# Substitutions in a nanobody against a Methanobrevibacter protein

The binder, a nanobody, covered a patch of beta strands and neighbouring loops on the dinitrogenase iron-molybdenum cofactor biosynthesis domain-containing protein of Methanobrevibacter arboriphilus. All structures and binding changes described here were computed, not measured.

Target sequence: MSYRIAVTSDDGEYVNQHFGQATHFLLFEVEDDGNYEYLGSVKNNPTCNSDEKNKSEQAIALIDDVSILITQNLGKKPLEICIEKGIKPIISYKAIDDALDQAISDYNQ

Starting nanobody: QVQLQESGGGLVQPGGSLRLSCAASGSVSDILFTGWYRQPPGKQREWVATIFSSGVIYYADSVKGRFAISRDNAKNTVYLQMNDLKPEDTAVYYCNANTATSESWGQGTQVTVSS

Backbone model:
Amino acid sequence: MSYRIAVTSDDGEYVNQHFGQATHFLLFEVEDDGNYEYLGSVKNNPTCNSDEKNKSEQAIALIDDVSILITQNLGKKPLEICIEKGIKPIISYKAIDDALDQAISDYNQ
Amino acid sequence: QVQLQESGGGLVQPGGSLRLSCAASGSVSDILFTGWYRQPPGKQREWVATIFSSGVIYYADSVKGRFAISRDNAKNTVYLQMNDLKPEDTAVYYCNANTATSESWGQGTQVTVSS
Repeated sequence: MSYRIAVTSDDGEYVNQHFGQATHFLLFEVEDDGNYEYLGSVKNNPTCNSDEKNKSEQAIALIDDVSILITQNLGKKPLEICIEKGIKPIISYKAIDDALDQAISDYNQ
Repeated sequence: QVQLQESGGGLVQPGGSLRLSCAASGSVSDILFTGWYRQPPGKQREWVATIFSSGVIYYADSVKGRFAISRDNAKNTVYLQMNDLKPEDTAVYYCNANTATSESWGQGTQVTVSS
């Protein structure tokens, strides 16, 4: 059964953004055989006037169909929201290919 | 802000080729990545290909091996070379550029693949 992964990145090469400062989510679809395909990006536009709870809710709503979120760092409020929505957070600084491979390997167990 | 202008669309026979151009102006040094999307008749817009300023490139599976995205930094232009075109490639093609703070779209260029 296929599922989706969001990665916070703006260079397409590394997991190079913290969740609280992320400007882009890169989306990947993982097929039953563990291969993955890039699906495009989603721009995150939190308002300057939003508090941290609202910013986290808005950002996660953009990716509420993913099973996994890979990011450099994730604060307490967005972690709580991920748990509520069944999104597994993974902290990584790796190249996206490596982070995806590890996440897919772990997900299958 | 970044402004985008697509060109190069047209009518082509199956198996033919077209090269689309996406010329960028304005704050072009702020562009993090540029992508091509397409909207087939009666369907939702779908992602086709993206090139990041880092040099990383991704393609949709449906176009891998047939389409090639490239960038000419001197002209601030991103190209989409489309080879072995099929009727299902018929769509309005849009380019899209992202900065840290903004997302810009062109107005689109029509590609029609018909015998």

Numbering runs sequentially along each chain and follows no antibody scheme. The target's strands presented His24, Leu26, Phe28, Glu37 through Ser41, and Lys43, while its loops supplied Asp10, Asp11, Gly12, Glu13 and Thr23. The binder met them with its three variable loops (CDR1, CDR2 and CDR3) and part of its framework. Each candidate was built from, and compared with, the best design so far, called the baseline.

1. The predicted binding call for Leu32 to Arg in CDR1, with Ala100 to Asn in CDR3, was a loss. Arg32 rested against target Asp10 as leucine had, forming no salt bridge, and Asn100 merely kept the backbone hydrogen bond to target Lys43. Elsewhere, binder Asp61 lost its backbone bond to target Glu37. Neither substitution could be blamed individually.

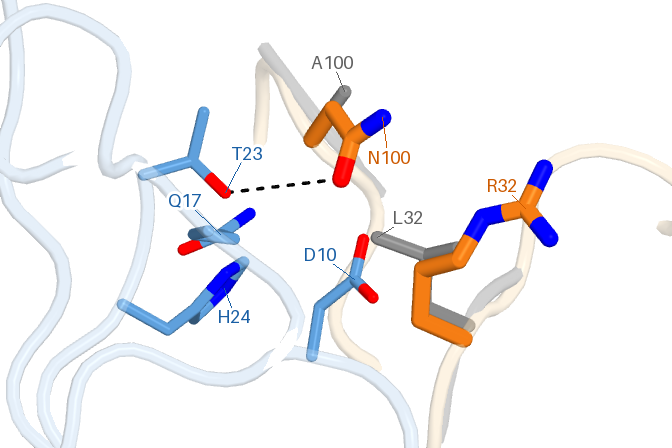
Leu32 to Arg and Ala100 to Asn near target Asp10, Thr23 and His24, with old side chains gray, new ones orange and target residues blue. Here and below, any dashes link polar atoms that lie close in one sampled model; the text goes by what most predictions agree on, which may be fewer bonds.

2. Between the baseline and a candidate carrying Thr50 to Glu and Phe52 to Ile in CDR2, the better predicted binder was the baseline, by far. Glu50 gained hydrogen bonds to target Tyr38 and Ser41. However, Phe52 had lain across target Asp10, Asp11, Gly12 and Leu26, whereas isoleucine reached only Asp11, and neighbouring contacts rearranged. The new polar bonds may have been poor compensation for the ring's broad coverage.

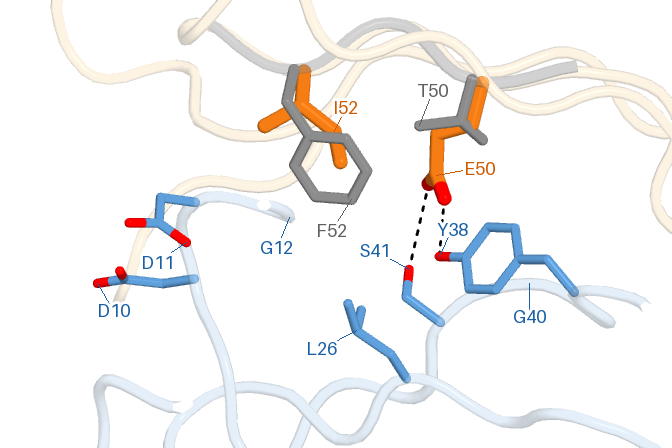
Thr50 to Glu and Phe52 to Ile beside target Asp11, Leu26, Tyr38 and Ser41.

3. The model suggested that Phe33 to Tyr in CDR1 greatly hindered recognition of the target. Phenylalanine had leaned on target His24 and Ser41; tyrosine kept the former contact and hydrogen-bonded to the latter. Binder Asn98 switched its hydrogen bond from target His24 to Lys43, and the framework lost its contact with target Leu39 and its bond to Glu37. Accommodating the hydroxyl probably disturbed the wider fit.

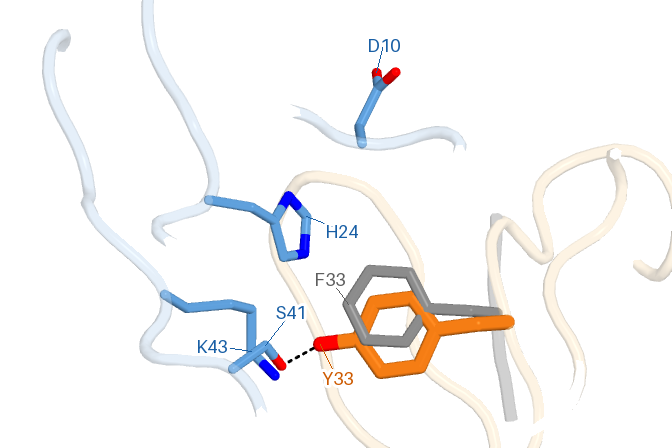
Phe33 to Tyr near target His24, Ser41 and Lys43.

4. For the candidate with Phe52 to Gly and Ala100 to Val, predicted affinity fell steeply. The model could not place this binder reliably, so its contacts were unknown. Removing the ring that covered target Leu26 and the Asp10 loop was a plausible cause, although valine's share could not be separated.

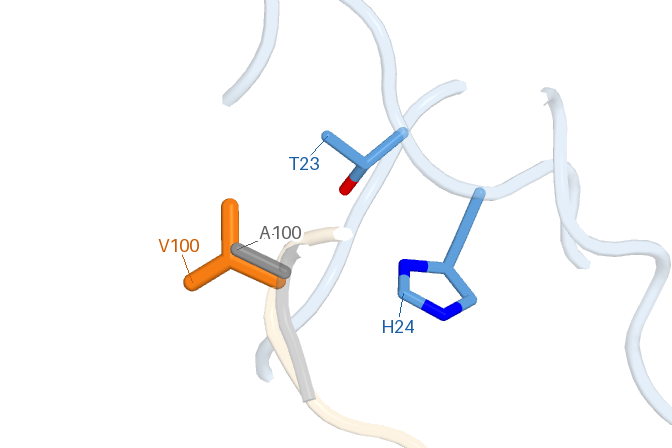
Ala100 to Val near target Thr23 and His24, with the candidate laid onto the baseline's pose.

5. Relative to the baseline, Val56 to Trp with Tyr58 to Val in CDR2 made a much poorer predicted binder. No dependable arrangement emerged. Val56 had sat against target Gly12 and Glu13, while Tyr58 had met the rings of target Phe28 and Tyr38 and hydrogen-bonded to the Gly12 backbone. Valine at 58 offered neither ring nor hydroxyl, and tryptophan may have crowded the loop.

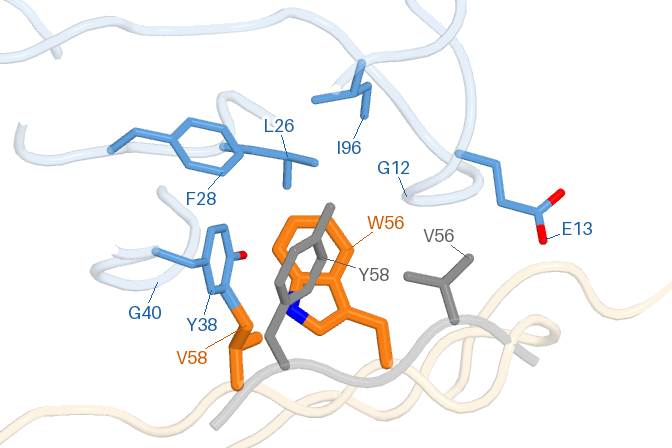
Val56 to Trp and Tyr58 to Val near target Gly12, Glu13, Phe28 and Tyr38.

6. With Asn98 to Gln in CDR3, the target was predicted to be engaged about as well as by the baseline. Both amides touched and hydrogen-bonded to target His24, so the extra length seemed tolerable. Asn98 stayed.

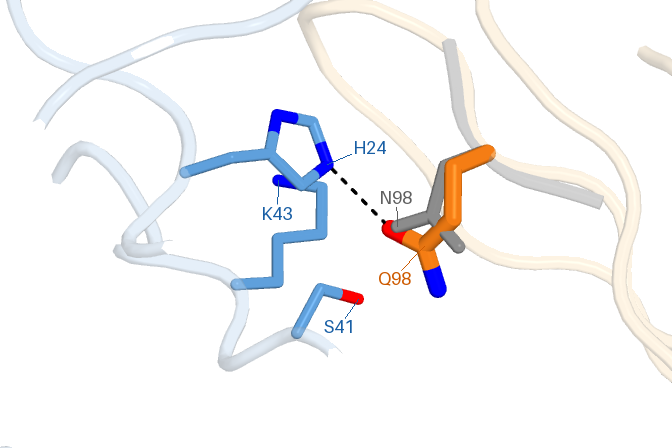
Asn98 to Gln beside target His24.

7. The computed call for Phe33 to Leu was a large loss. Leucine still met target His24 but no longer Ser41. Together with the tyrosine result, this suggested that the site favored phenylalanine's particular shape, and that hydrophobicity or aromaticity alone was insufficient.

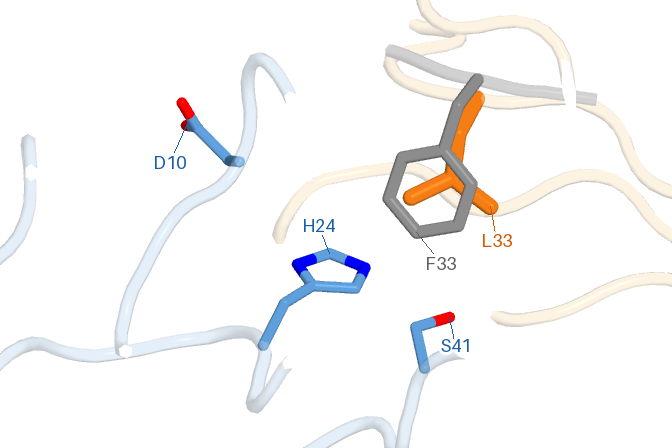
Phe33 to Leu near target His24 and Ser41.

8. Of the baseline and the Ala100 to Leu candidate, the baseline was the better predicted binder. The backbone bond to target Lys43 persisted, but leucine found no new partner. The contacts did not explain the decline, though nonpolar bulk may have suited these polar surroundings poorly.

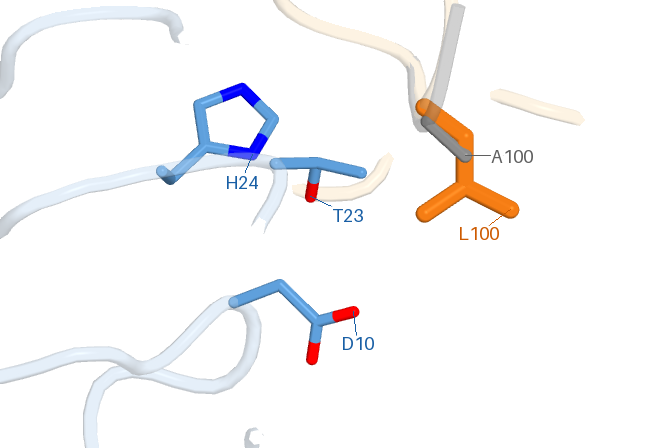
Ala100 to Leu near target Asp10, Thr23 and His24.

9. The model suggested that Ala100 to His enhanced recognition of the target. Histidine kept alanine's backbone bond to target Lys43, added a hydrogen bond to Asp10 and settled against Thr23. Its ring apparently combined the reach to meet Thr23 with a donor suited to the carboxylate. This candidate became the baseline.

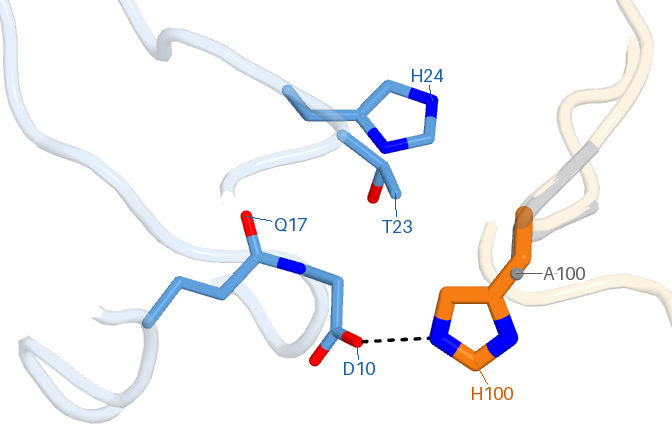
Ala100 to His near target Asp10 and Thr23.

10. For His100 to Asp, predicted affinity fell. The contacts with target Asp10 and Thr23 vanished, leaving only the backbone bond to Lys43. Aspartate is shorter, normally cannot donate a side-chain hydrogen bond, and may have been repelled by Asp10.

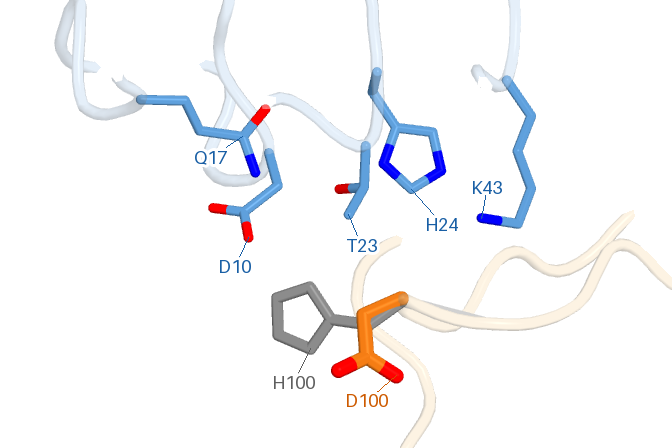
His100 to Asp near target Asp10, Thr23 and Lys43.

11. Relative to the baseline, Phe52 to Met with Thr101 to Gly in CDR3 made a far poorer predicted binder. Its position on the target was too uncertain to read contacts from. Thr101 had only grazed target Lys43 and Asn45, so suspicion fell on replacing the flat ring with a flexible chain, although glycine could also have loosened CDR3.

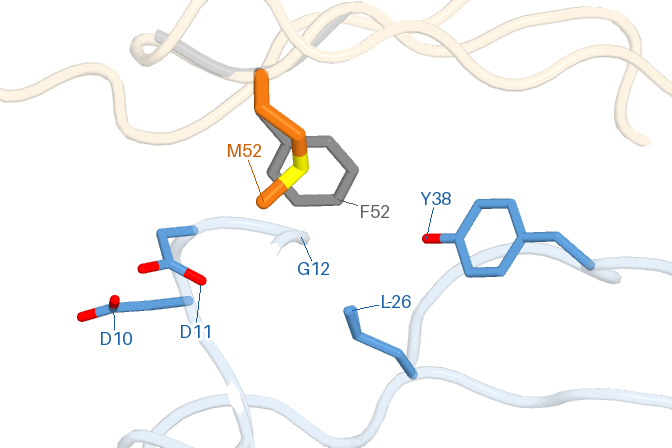
Phe52 to Met near target Asp10, Gly12 and Leu26, with the candidate laid onto the baseline's pose.

12. With Glu103 to Gly in CDR3, the target was engaged far worse in the prediction. Position 103 only brushed target Lys43 before and after, yet binder Asn98 lost both its hydrogen bond and its packing with target His24. Glu103 may therefore have supported the loop's shape: a residue can matter while making little direct contact.

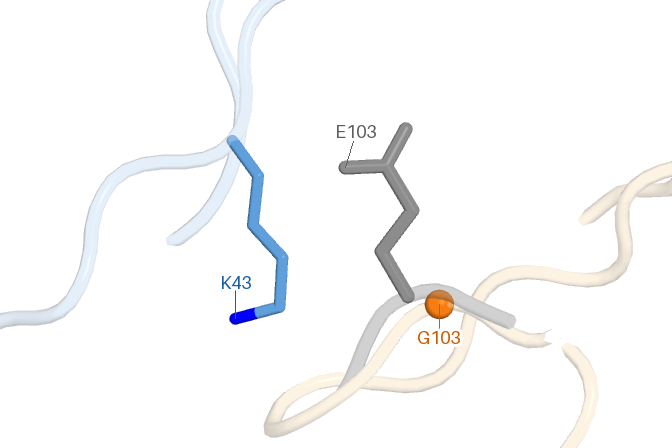
Glu103 to Gly near target Lys43.

13. The predicted call for Phe52 to Leu with Val56 to Gln was a large loss. The model settled on no trustworthy placement. Both original side chains had covered the target loop around Gly12, and a smaller residue at 52 with a polar one at 56 may have spoiled that fit.

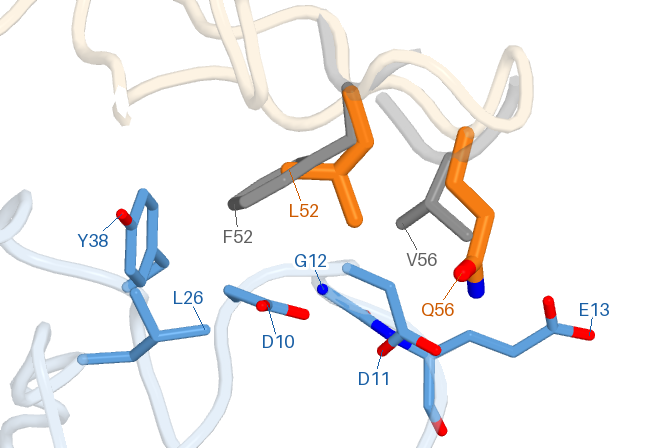
Phe52 to Leu and Val56 to Gln near target Gly12, Glu13 and Leu26, with the candidate laid onto the baseline's pose.

14. Between the baseline and a candidate with Phe33 to Lys and Asn98 to Asp, the better predicted binder was the baseline. Lys33 hydrogen-bonded to target Ser41 but gave up the ring's packing. Asp98 kept a bond to target His24 and formed a salt bridge with Lys43, whose backbone-bonding partner shifted from binder His100 to Thr99 and Ser102. Binder Leu32 also left target Asp10. The added polar contacts apparently did not repay the lost packing.

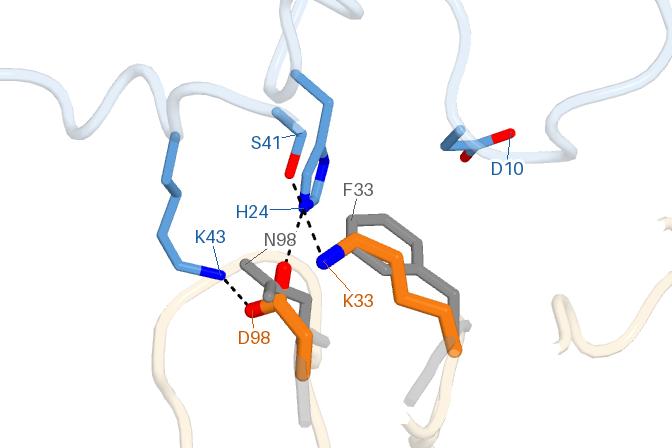
Phe33 to Lys and Asn98 to Asp near target His24, Ser41 and Lys43.

15. The model suggested that Ser54 to Asn in CDR2 enhanced recognition. Asparagine gave up serine's packing against target Asp11 but kept the bond to its backbone and added one to Glu13, while binder Tyr58 drew against target Gly12. The longer amide seemed well suited to bridging this acidic loop, and the candidate became the baseline.

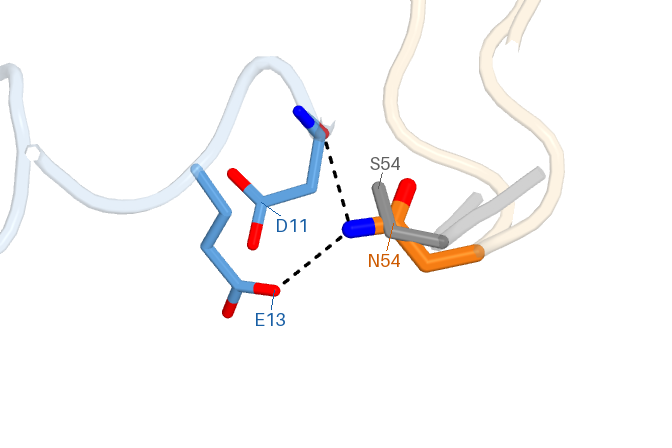
Ser54 to Asn beside target Asp11 and Glu13.

16. For Ser29 to Gly in CDR1, predicted affinity stayed about level. Neither residue made lasting contact with the target, consistent with a position outside the interface. Ser29 was retained.

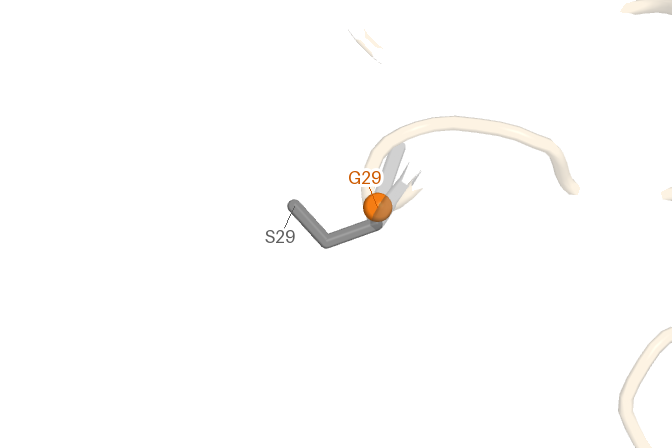
Ser29 to Gly, with no target residue close enough to be drawn.

17. Relative to the baseline, His100 to Asp with Ser102 to Ala in CDR3 made a poorer predicted binder. Position 102 remained at the fringe of target Lys43, while aspartate again forfeited the contacts with target Asp10 and Thr23. Since that substitution had produced a decline alone, it was the likelier cause.

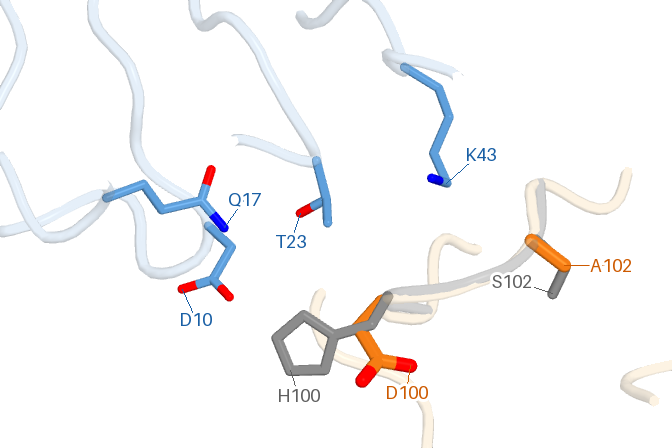
His100 to Asp and Ser102 to Ala near target Asp10, Thr23 and Lys43.

18. With Thr34 to Met in CDR1 and Ser53 to Arg in CDR2, the target was predicted to be engaged better than by the baseline. Neither position held a persistent target contact before or after, so the contacts offered no explanation. Support for neighbouring Phe33 and Phe52, or long-range attraction between arginine and the acidic loop, remained conjectures. Both substitutions entered the baseline, with neither individually credited.

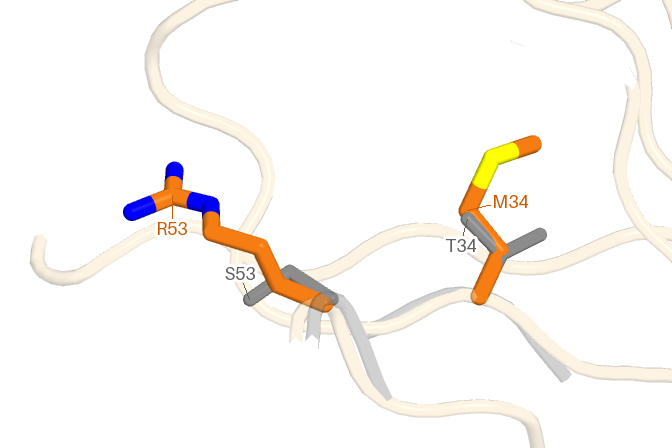
Thr34 to Met and Ser53 to Arg, with no target residue close enough to be drawn.

19. The computed call for Phe52 to Tyr with His100 to Ser was a large loss. Tyr52 still covered target Asp10 through Gly12 and hydrogen-bonded to Tyr38, but left Leu26, and binder Tyr58 parted from target Phe28. Ser100 lacked histidine's contacts with target Asp10 and Thr23. Either change could have contributed.

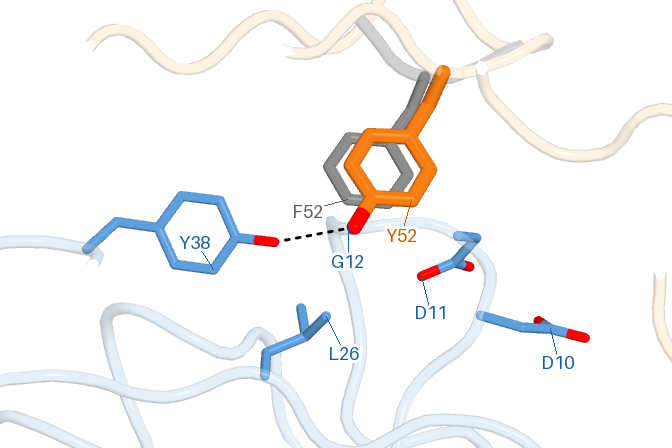
Phe52 to Tyr near target Asp10, Gly12, Leu26 and Tyr38.

The best design overall was candidate 18, carrying Thr34 to Met, Ser53 to Arg, Ser54 to Asn and Ala100 to His. Its interface was modelled with confidence, and it was predicted to bind far better than the starting nanobody.

Final sequence: QVQLQESGGGLVQPGGSLRLSCAASGSVSDILFMGWYRQPPGKQREWVATIFRNGVIYYADSVKGRFAISRDNAKNTVYLQMNDLKPEDTAVYYCNANTHTSESWGQGTQVTVSS

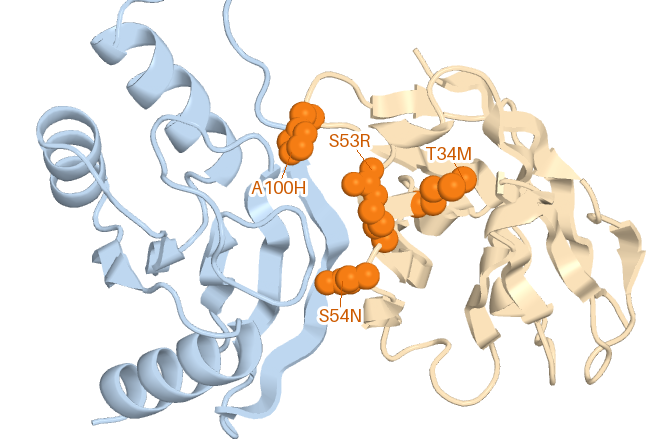
The final complex, with the target pale blue, the binder pale orange and side chains that differ from the start as orange spheres.

The predictions favored an aromatic centre on the binder: Phe33 against target His24 and Ser41, Phe52 across Leu26 and the Asp10 loop, and Tyr58 against Phe28 and Tyr38. Only position 33 was changed alone, so the evidence for the other two was less direct. Binder Val56 stayed against target Gly12 and Glu13, and framework Trp47, never varied, covered target Tyr38 through Gly40.

Around that centre, the model favored hydrogen-bond donors able to reach the target's acidic loop, with Asn54 meeting Glu13 and His100 meeting Asp10. It accepted either amide at binder position 98 for target His24, and favored keeping Glu103 and adding the Met34 and Arg53 pair. It disfavored shrinking the aromatic side chains or giving up their packing for polar bonds, as well as leucine or aspartate at 100 and glycine at 103.